Researcher: A glutamate on a helix of the target, pyridoxal phosphate homeostasis protein from Bacteriovoracales, sits against the CDR2 loop of this nanobody.

The target sequence is MSISENLNQVLKQIQENKTVDTVTLVAVSKYSEYDAIAQAYQAGQSHFGENRIDSLMPKALQAKELEHDIKWHFIGNIQSNKIREIASVPNLFAIHSIDSLKHLKKFYQEIQHPVKFFLQINTSDEEEKGGIKSEAELQDFLDLIAQNKNSPLEFAGLMTMGKLRAENKEAAAIECFSKLSSLRNQLEKSLDLTLSLSMGMSSDYIHALKAGADYLRVGSTIFK

The starting nanobody is QVQLVESGGALVQPGGSLRLSCAASGFTVSTSPMRWYRQAPGKEREWVAYISLWMFPDSYEDSVKGRFTISRDDARNTVYLQMNSLKPEDTAVYYCAKRRRPMSPDGSFSWGQGTQVTVSS

Structure prediction before any mutation:
């Protein structure tokens, strides 16, 4: 099926399953050349996600040259020596994968225009997986955010990577998304903030929608 | 007004056990993250344990893991620190603490008066 047909099928599923007013689909283009991105863009998709700056920057420059109004999302592991380059991406919209105080401090120094960010939460209890793992650790991030409330870098919400387990992938995804949603609700009450959820990928985005996802990160379902 | 009153500190022999209590008023312990700190003579106050509200596990400083357990009793509005296998290096004044605001640039805490734990032969 075409990229346009795949995209329209995902958008239909979003409309049928969303539990919030507005869901933003981030089309994950990490395995795609710009031609595939341009096809999705011509079909109406404007939010794209990349996990590596080496891939993101050339695509963002090409989108700028072609006057494609693409909003870029960085969704991959952050390397400290790449933060300045990430911060300089044309039309960078959001960073979904912040889980280091050192990296957040550097982004506060480098970001000079409005950009959203999400704190990545480890909802799987696996220590080897990335993400914030304790309430005490999360409190340190909240204090740093409070120290930088005038920054153009906006704390937008929480992100998690669902966990795929051999025994029951469906139940594992539902549990991870429920934990993230519950944490978001507690923070909103405590902080008097409105916070979004970035969760759900190709294999589990319908469950994420039912759990209240605001941002989905779908790649292979669109770009097969 | 927030008040925290620690009790249960005593002189104990190495290998012994104690349970510290932190009676809270002016807020509800079941909806606030609570902490224990300790301060040995001539040293800075150090974090010991953190009771999480619900998603994350409770957390402990490395030197007390497996020996200390933080818990709470919602009916009594009280937080506990169960201390087992006590060592001389656990000798300190123990404080419970609550953040004054959930999110703050200065990170300030409300503290109790402390309770003395002495581990000695």

How do they meet?

Modeller: All structures and outcomes here are computed, so however believable they seem, none is a measurement. The glutamate is Glu135, contacted by the binder's Tyr50, Ser52, Leu53 and Phe56. CDR3 lies further along, over target residues Gln139 to Gln147. Every residue I mention numbered 121 or above is the target's, and the rest are the binder's.

Researcher: What comes of changing tyrosine 50 to methionine and serine 52 to lysine?

Modeller: Predicted binding is reduced. Tyr50 rests against target Glu135 and Ala136, and Ser52 against Glu135. The variant has no reliable placement, so I cannot tell whether losing the ring or adding a long lysine is responsible.

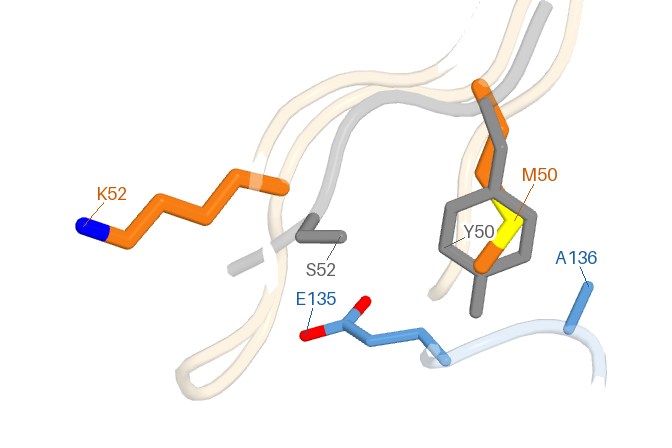
Tyrosine 50 to methionine and serine 52 to lysine near Glu135 and Ala136, with old side chains gray, new ones orange and target residues blue. The close-ups each come from a single predicted structure, whose polar contacts are dashed; the text goes by what most predictions agree on, which may be fewer bonds.

Researcher: And phenylalanine 56 to glutamine?

Modeller: That ranks worse than the start. The ring lies against target Ile121, Leu183 and the stretch from Lys133 to Glu135. A polar amide may suit this partly greasy patch poorly, though its position is uncertain.

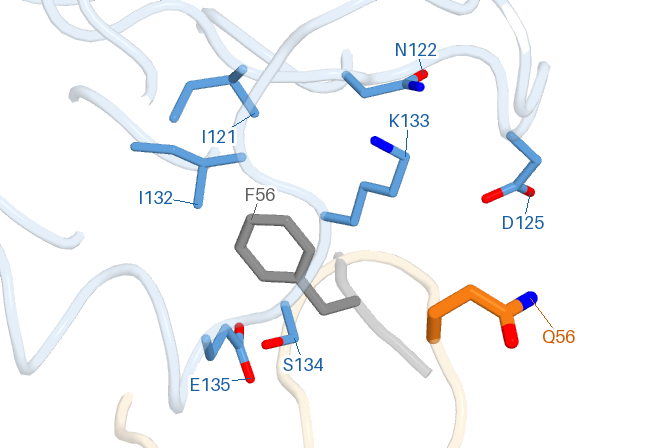
Phenylalanine 56 to glutamine beside target Ile121, Lys133, Ser134 and Glu135.

Researcher: What about proline 105 to tryptophan, in CDR3?

Modeller: The modelled interaction gets weaker. Proline sits against target Ala146 and Gln147, with a backbone hydrogen bond to Gln147. Tryptophan may be too bulky there, but no dependable structure confirms that.

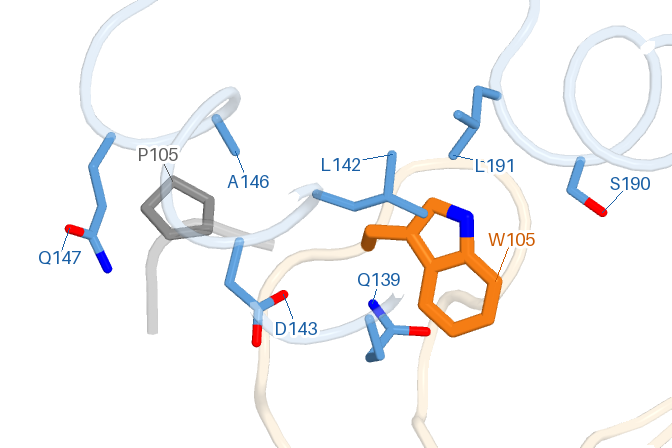
Proline 105 to tryptophan, overlaid on the earlier design's pose, with target Asp143, Ala146 and Gln147.

Researcher: Suppose we change arginine 35 to glutamine and proline 105 to alanine.

Modeller: Predicted binding is improved, and this becomes the current lead. Arg35, in CDR1, only grazes target Gln139, and glutamine makes no lasting contact. Alanine keeps proline's contacts with Ala146 and Gln147. Elsewhere, Tyr50 gains a hydrogen bond to Glu135, and Trp54 settles against Leu142. This trial alone cannot divide the credit.

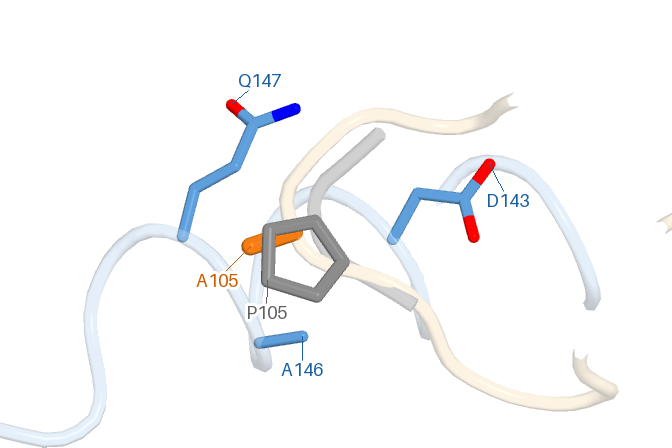
Proline 105 to alanine beside target Asp143, Ala146 and Gln147.

Researcher: How does phenylalanine 56 to proline fare on that background?

Modeller: It ranks better and is carried forward. The ring's contacts, including target Ile121, Leu138 and Leu183, disappear, and proline makes no stable ones. Trp54 leaves Leu138 and Leu183 but meets Ser190 and hydrogen-bonds to it. Met55 loses Thr123, while Tyr50 gains a hydrogen bond to Gln139. Since glutamine also removes the ring yet ranks worse, I infer that proline's constrained backbone helps reposition its neighbours.

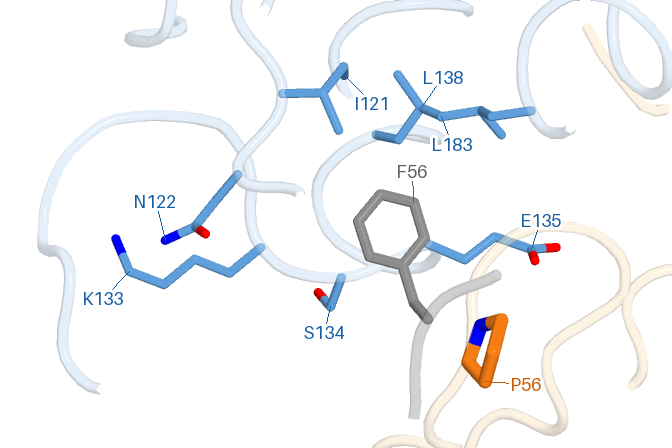
Phenylalanine 56 to proline near target Ile121, Glu135, Leu138 and Leu183.

Researcher: What about glutamine 35 to arginine with arginine 101 to lysine?

Modeller: This is expected to be a weaker binder than the current lead. Arg35 brushes target Gln139, while neither residue at 101 holds a contact. Tyr50 loses its hydrogen bond to Gln139, and Ala105 comes away from Ala146, which may explain the decline.

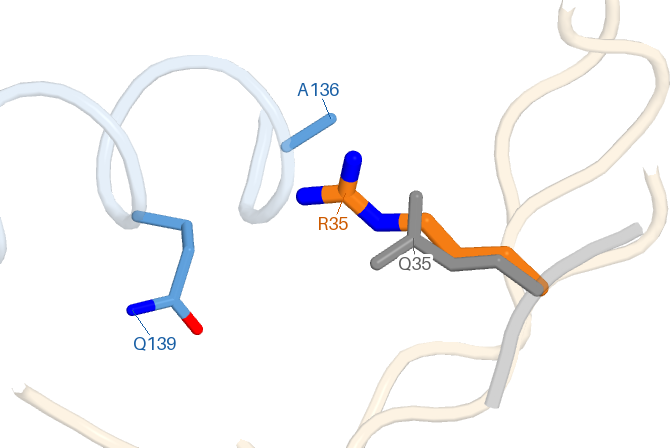
Glutamine 35 to arginine near target Ala136 and Gln139.

Researcher: And serine 59 to tryptophan with glycine 107 to asparagine?

Modeller: Predicted binding is greatly reduced. Both small residues lie at the rim, Ser59 skimming target Ser134 and Ala136, and Gly107 skimming Asp143. Larger side chains might crowd the interface or distort the loops, but the variant cannot be placed with confidence.

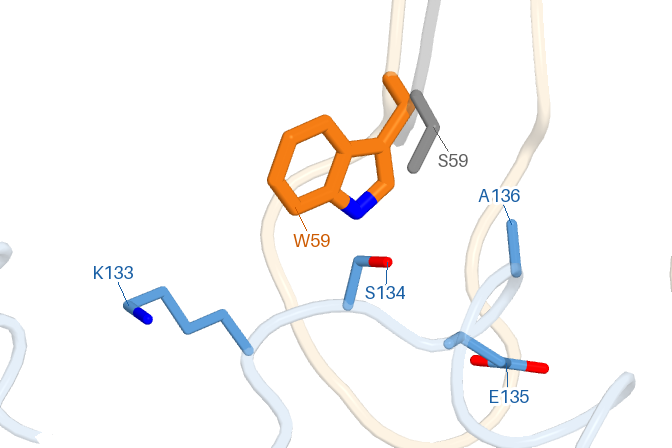
Serine 59 to tryptophan beside target Lys133, Ser134, Glu135 and Ala136.

Researcher: What does methionine 55 to leucine do?

Modeller: It ranks worse. Both side chains contact target Ser134, Glu135 and Leu183, and the backbone hydrogen bond to Glu135 stays. Leucine trades Lys133 for Ile121. Flexible, unbranched methionine may fit more comfortably, but such similar contacts do not really explain the result.

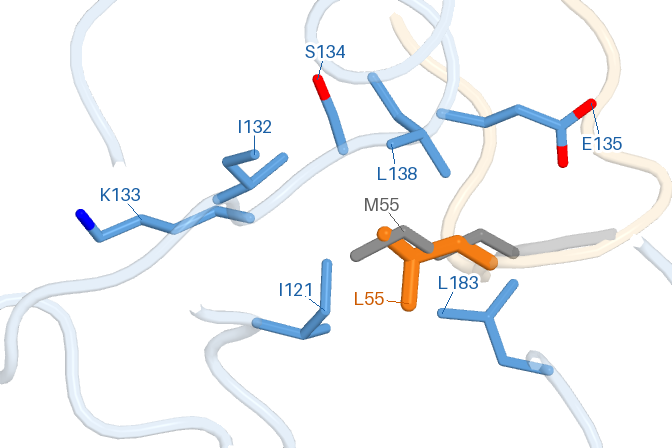
Methionine 55 to leucine among target Ile121, Lys133, Glu135 and Leu183.

Researcher: Take tyrosine 50 to leucine with methionine 103 to tyrosine.

Modeller: The modelled interaction gets much weaker. In the current lead, Tyr50 hydrogen-bonds to target Glu135 and Gln139, which a leucine side chain cannot do. Met103 nestles among Leu142, Ile145, Ala146 and Leu191, a hydrophobic patch that may not accept a rigid ring with a hydroxyl. The new arrangement is unresolved, and either change could be responsible.

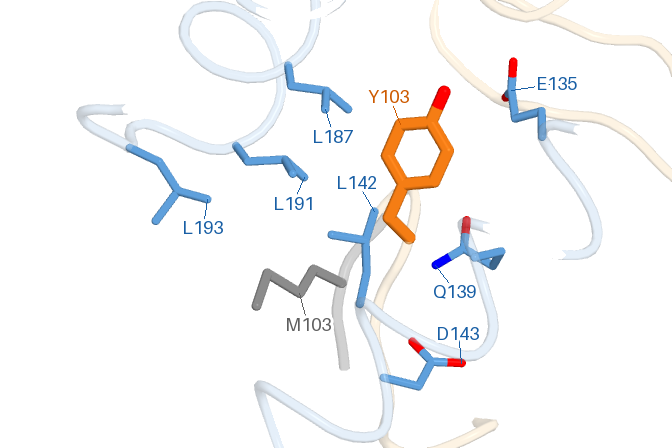
Methionine 103 to tyrosine, overlaid on the earlier design's pose, with target Leu142, Leu187 and Leu191.

Researcher: What happens with phenylalanine 109 to glutamate?

Modeller: It ranks far worse. Neither residue has a persistent target contact, yet nearby in CDR3, Pro102 loses both Leu191 and its backbone hydrogen bond to Gln139, and Met103 loses Leu142. New contacts from Tyr50 and Trp54 to Gln139 apparently do not compensate. Phenylalanine may support the loop's shape from within the binder.

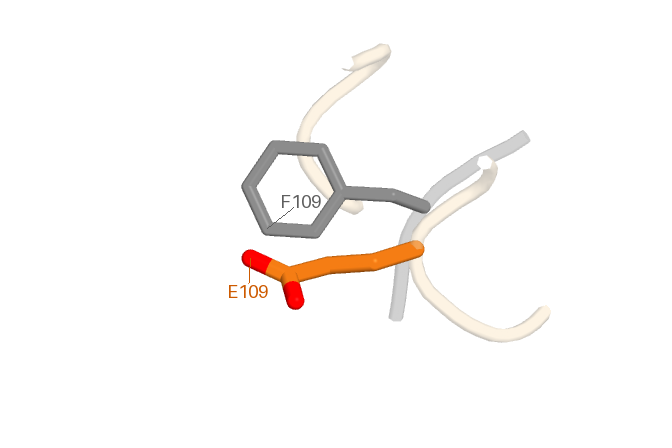
Phenylalanine 109 to glutamate, with no target residue near enough to draw.

Researcher: And glutamine 35 to arginine alone?

Modeller: Predicted binding is reduced. Arginine makes glancing contact with target Gln139, and Tyr50 again loses its hydrogen bond to that residue. This isolates position 35 and suggests that the shorter, neutral glutamine helps by leaving that bond undisturbed.

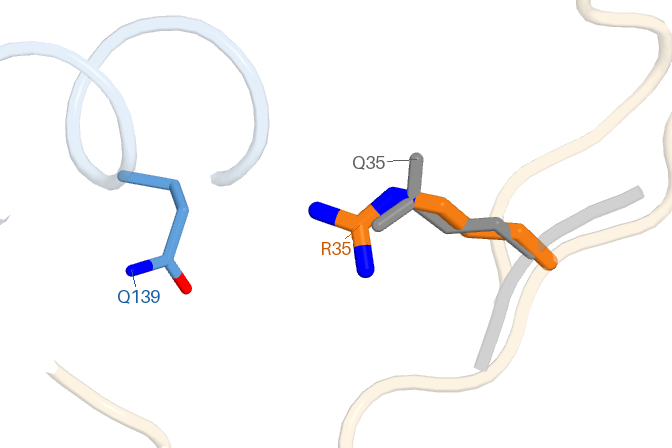
Glutamine 35 to arginine beside target Gln139.

Researcher: How about arginine 100 to aspartate with arginine 101 to lysine?

Modeller: The modelled interaction gets stronger, so both changes join the current lead. Neither CDR3 position steadily touches the target before or after, so the contacts offer no explanation. Lowering the loop's positive charge might favor its bound shape, but neither change can be credited alone.

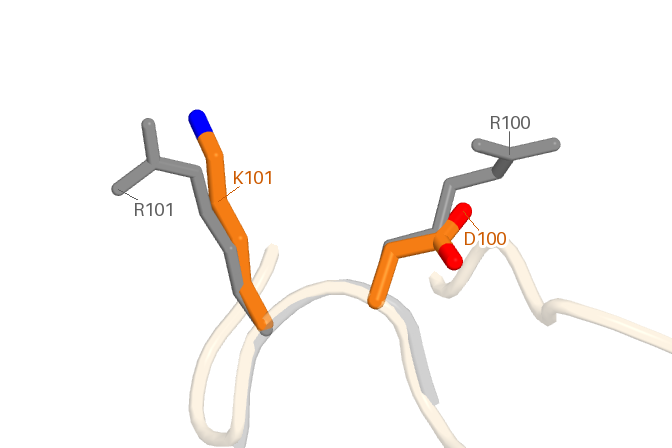
Arginine 100 to aspartate and arginine 101 to lysine, with no target residue within drawing range.

Researcher: What about serine 52 to glycine and glycine 107 to arginine?

Modeller: That is expected to be a much weaker binder. Arg107 forms a salt bridge with target Asp143, but Gly52 retains little of serine's contact with Glu135. Trp54 loses its hydrogen bond to Ser190, and Gln139 loses both its packing with Arg99 and its bond to the Pro102 backbone. The new charge pair seems outweighed by losses across both loops.

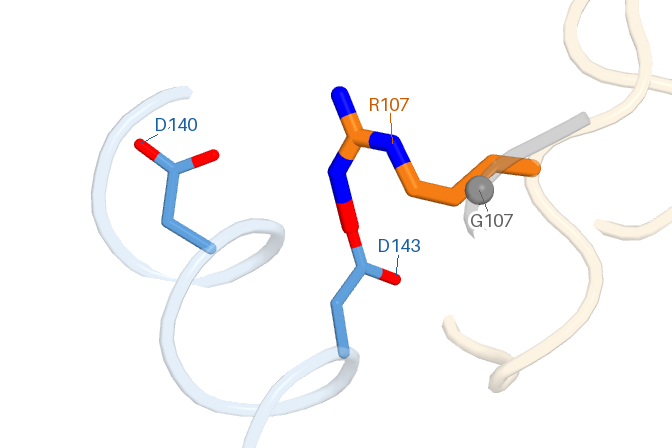
Glycine 107 to arginine near target Asp140 and Asp143.

Researcher: With Asp100 and Lys101 in place, what does glutamine 35 to arginine do?

Modeller: It ranks worse here too. Arginine just reaches target Gln139, and the bond from Tyr50 to Gln139 disappears again, supporting the idea that arginine interferes with it.

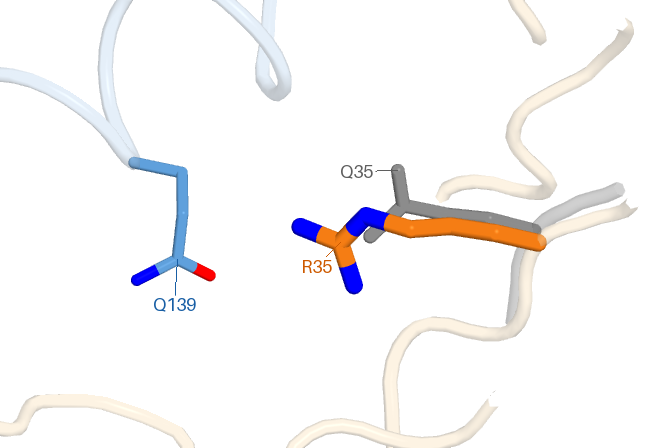
Glutamine 35 to arginine, shown with target Gln139.

Researcher: And tyrosine 50 to glutamate with leucine 53 to threonine?

Modeller: Predicted binding is sharply reduced. Tyr50 supplies packing and hydrogen bonds around target Glu135, which the Leu53 backbone also bonds to. A glutamate could repel Glu135, and threonine could alter that backbone, but there is no trustworthy arrangement to check either idea against.

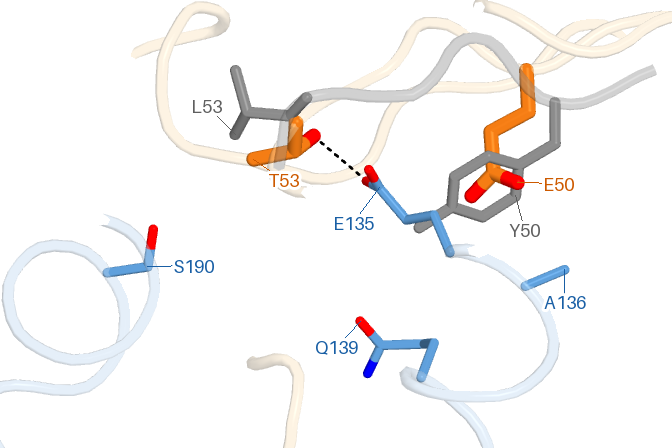
Tyrosine 50 to glutamate and leucine 53 to threonine with target Glu135, Ala136, Gln139 and Ser190.

Researcher: What follows from arginine 99 to histidine and serine 104 to arginine?

Modeller: The pair ranks far worse. Histidine still lies against target Gln139 and also meets Asp143, but a hydrogen bond replaces arginine's salt bridge to Asp143, as suits a mostly neutral ring. Position 104 gives up its backbone hydrogen bond to Asp143 for a faint touch on Ala146. Pro102 loses its bond to Gln139, and Met103 and Ala105 lose Ala146, suggesting that CDR3 loosens broadly.

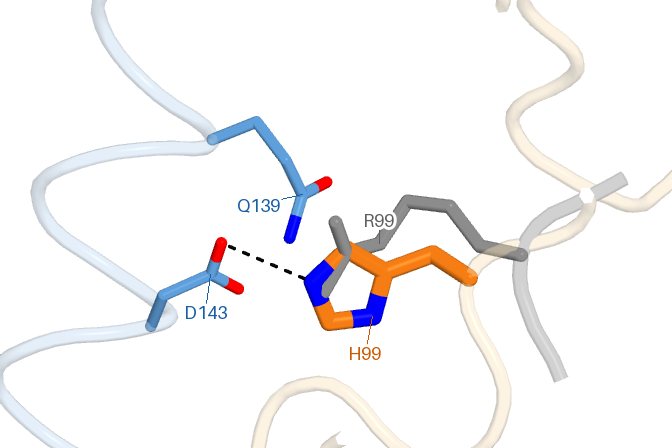
Arginine 99 to histidine beside target Gln139 and Asp143.

Researcher: Which design ranks best overall?

Modeller: The one combining arginine 35 to glutamine, phenylalanine 56 to proline, arginine 100 to aspartate, arginine 101 to lysine and proline 105 to alanine. It ranks far better than the start, with moderate confidence in its predicted interface.

Its sequence is QVQLVESGGALVQPGGSLRLSCAASGFTVSTSPMQWYRQAPGKEREWVAYISLWMPPDSYEDSVKGRFTISRDDARNTVYLQMNSLKPEDTAVYYCAKRDKPMSADGSFSWGQGTQVTVSS

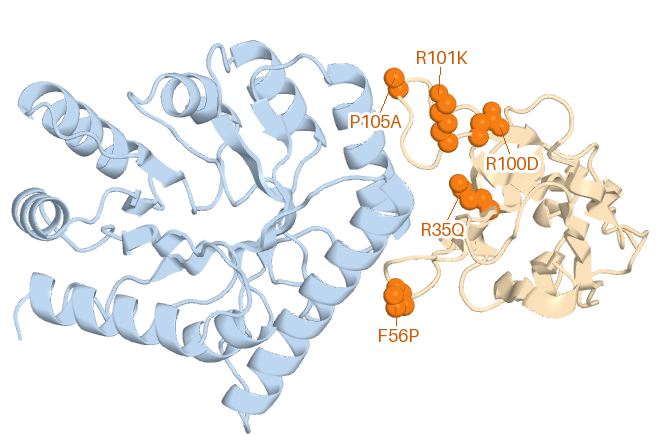
The whole final complex, with the target pale blue, the binder pale orange and side chains that differ from the start as orange spheres.

Researcher: So what does this target want from a binder?

Modeller: The predictions favor a CDR2 that surrounds target Glu135, with Tyr50 hydrogen-bonding to it and to Gln139, a small Ser52 alongside, and backbone bonds from Leu53 and a flexible Met55. The large ring of Trp54 covers Leu142, Gln186, Leu187 and Ser190. In CDR3, they favor a positive Arg99 and the Ser104 backbone at Asp143, the Pro102 backbone at Gln139, a pliable hydrophobic Met103 between Leu142 and Leu191, and a compact residue at 105. Several of these preferences rest on paired changes or on contacts alone.

Behind the interface, they favor Gln35, Pro56, Phe109 and the pairing of Asp100 with Lys101. They argue against arginine at 35, glutamate at 109, bulky additions at the rim, and new contacts that come at the cost of the hydrogen bonds to target Gln139.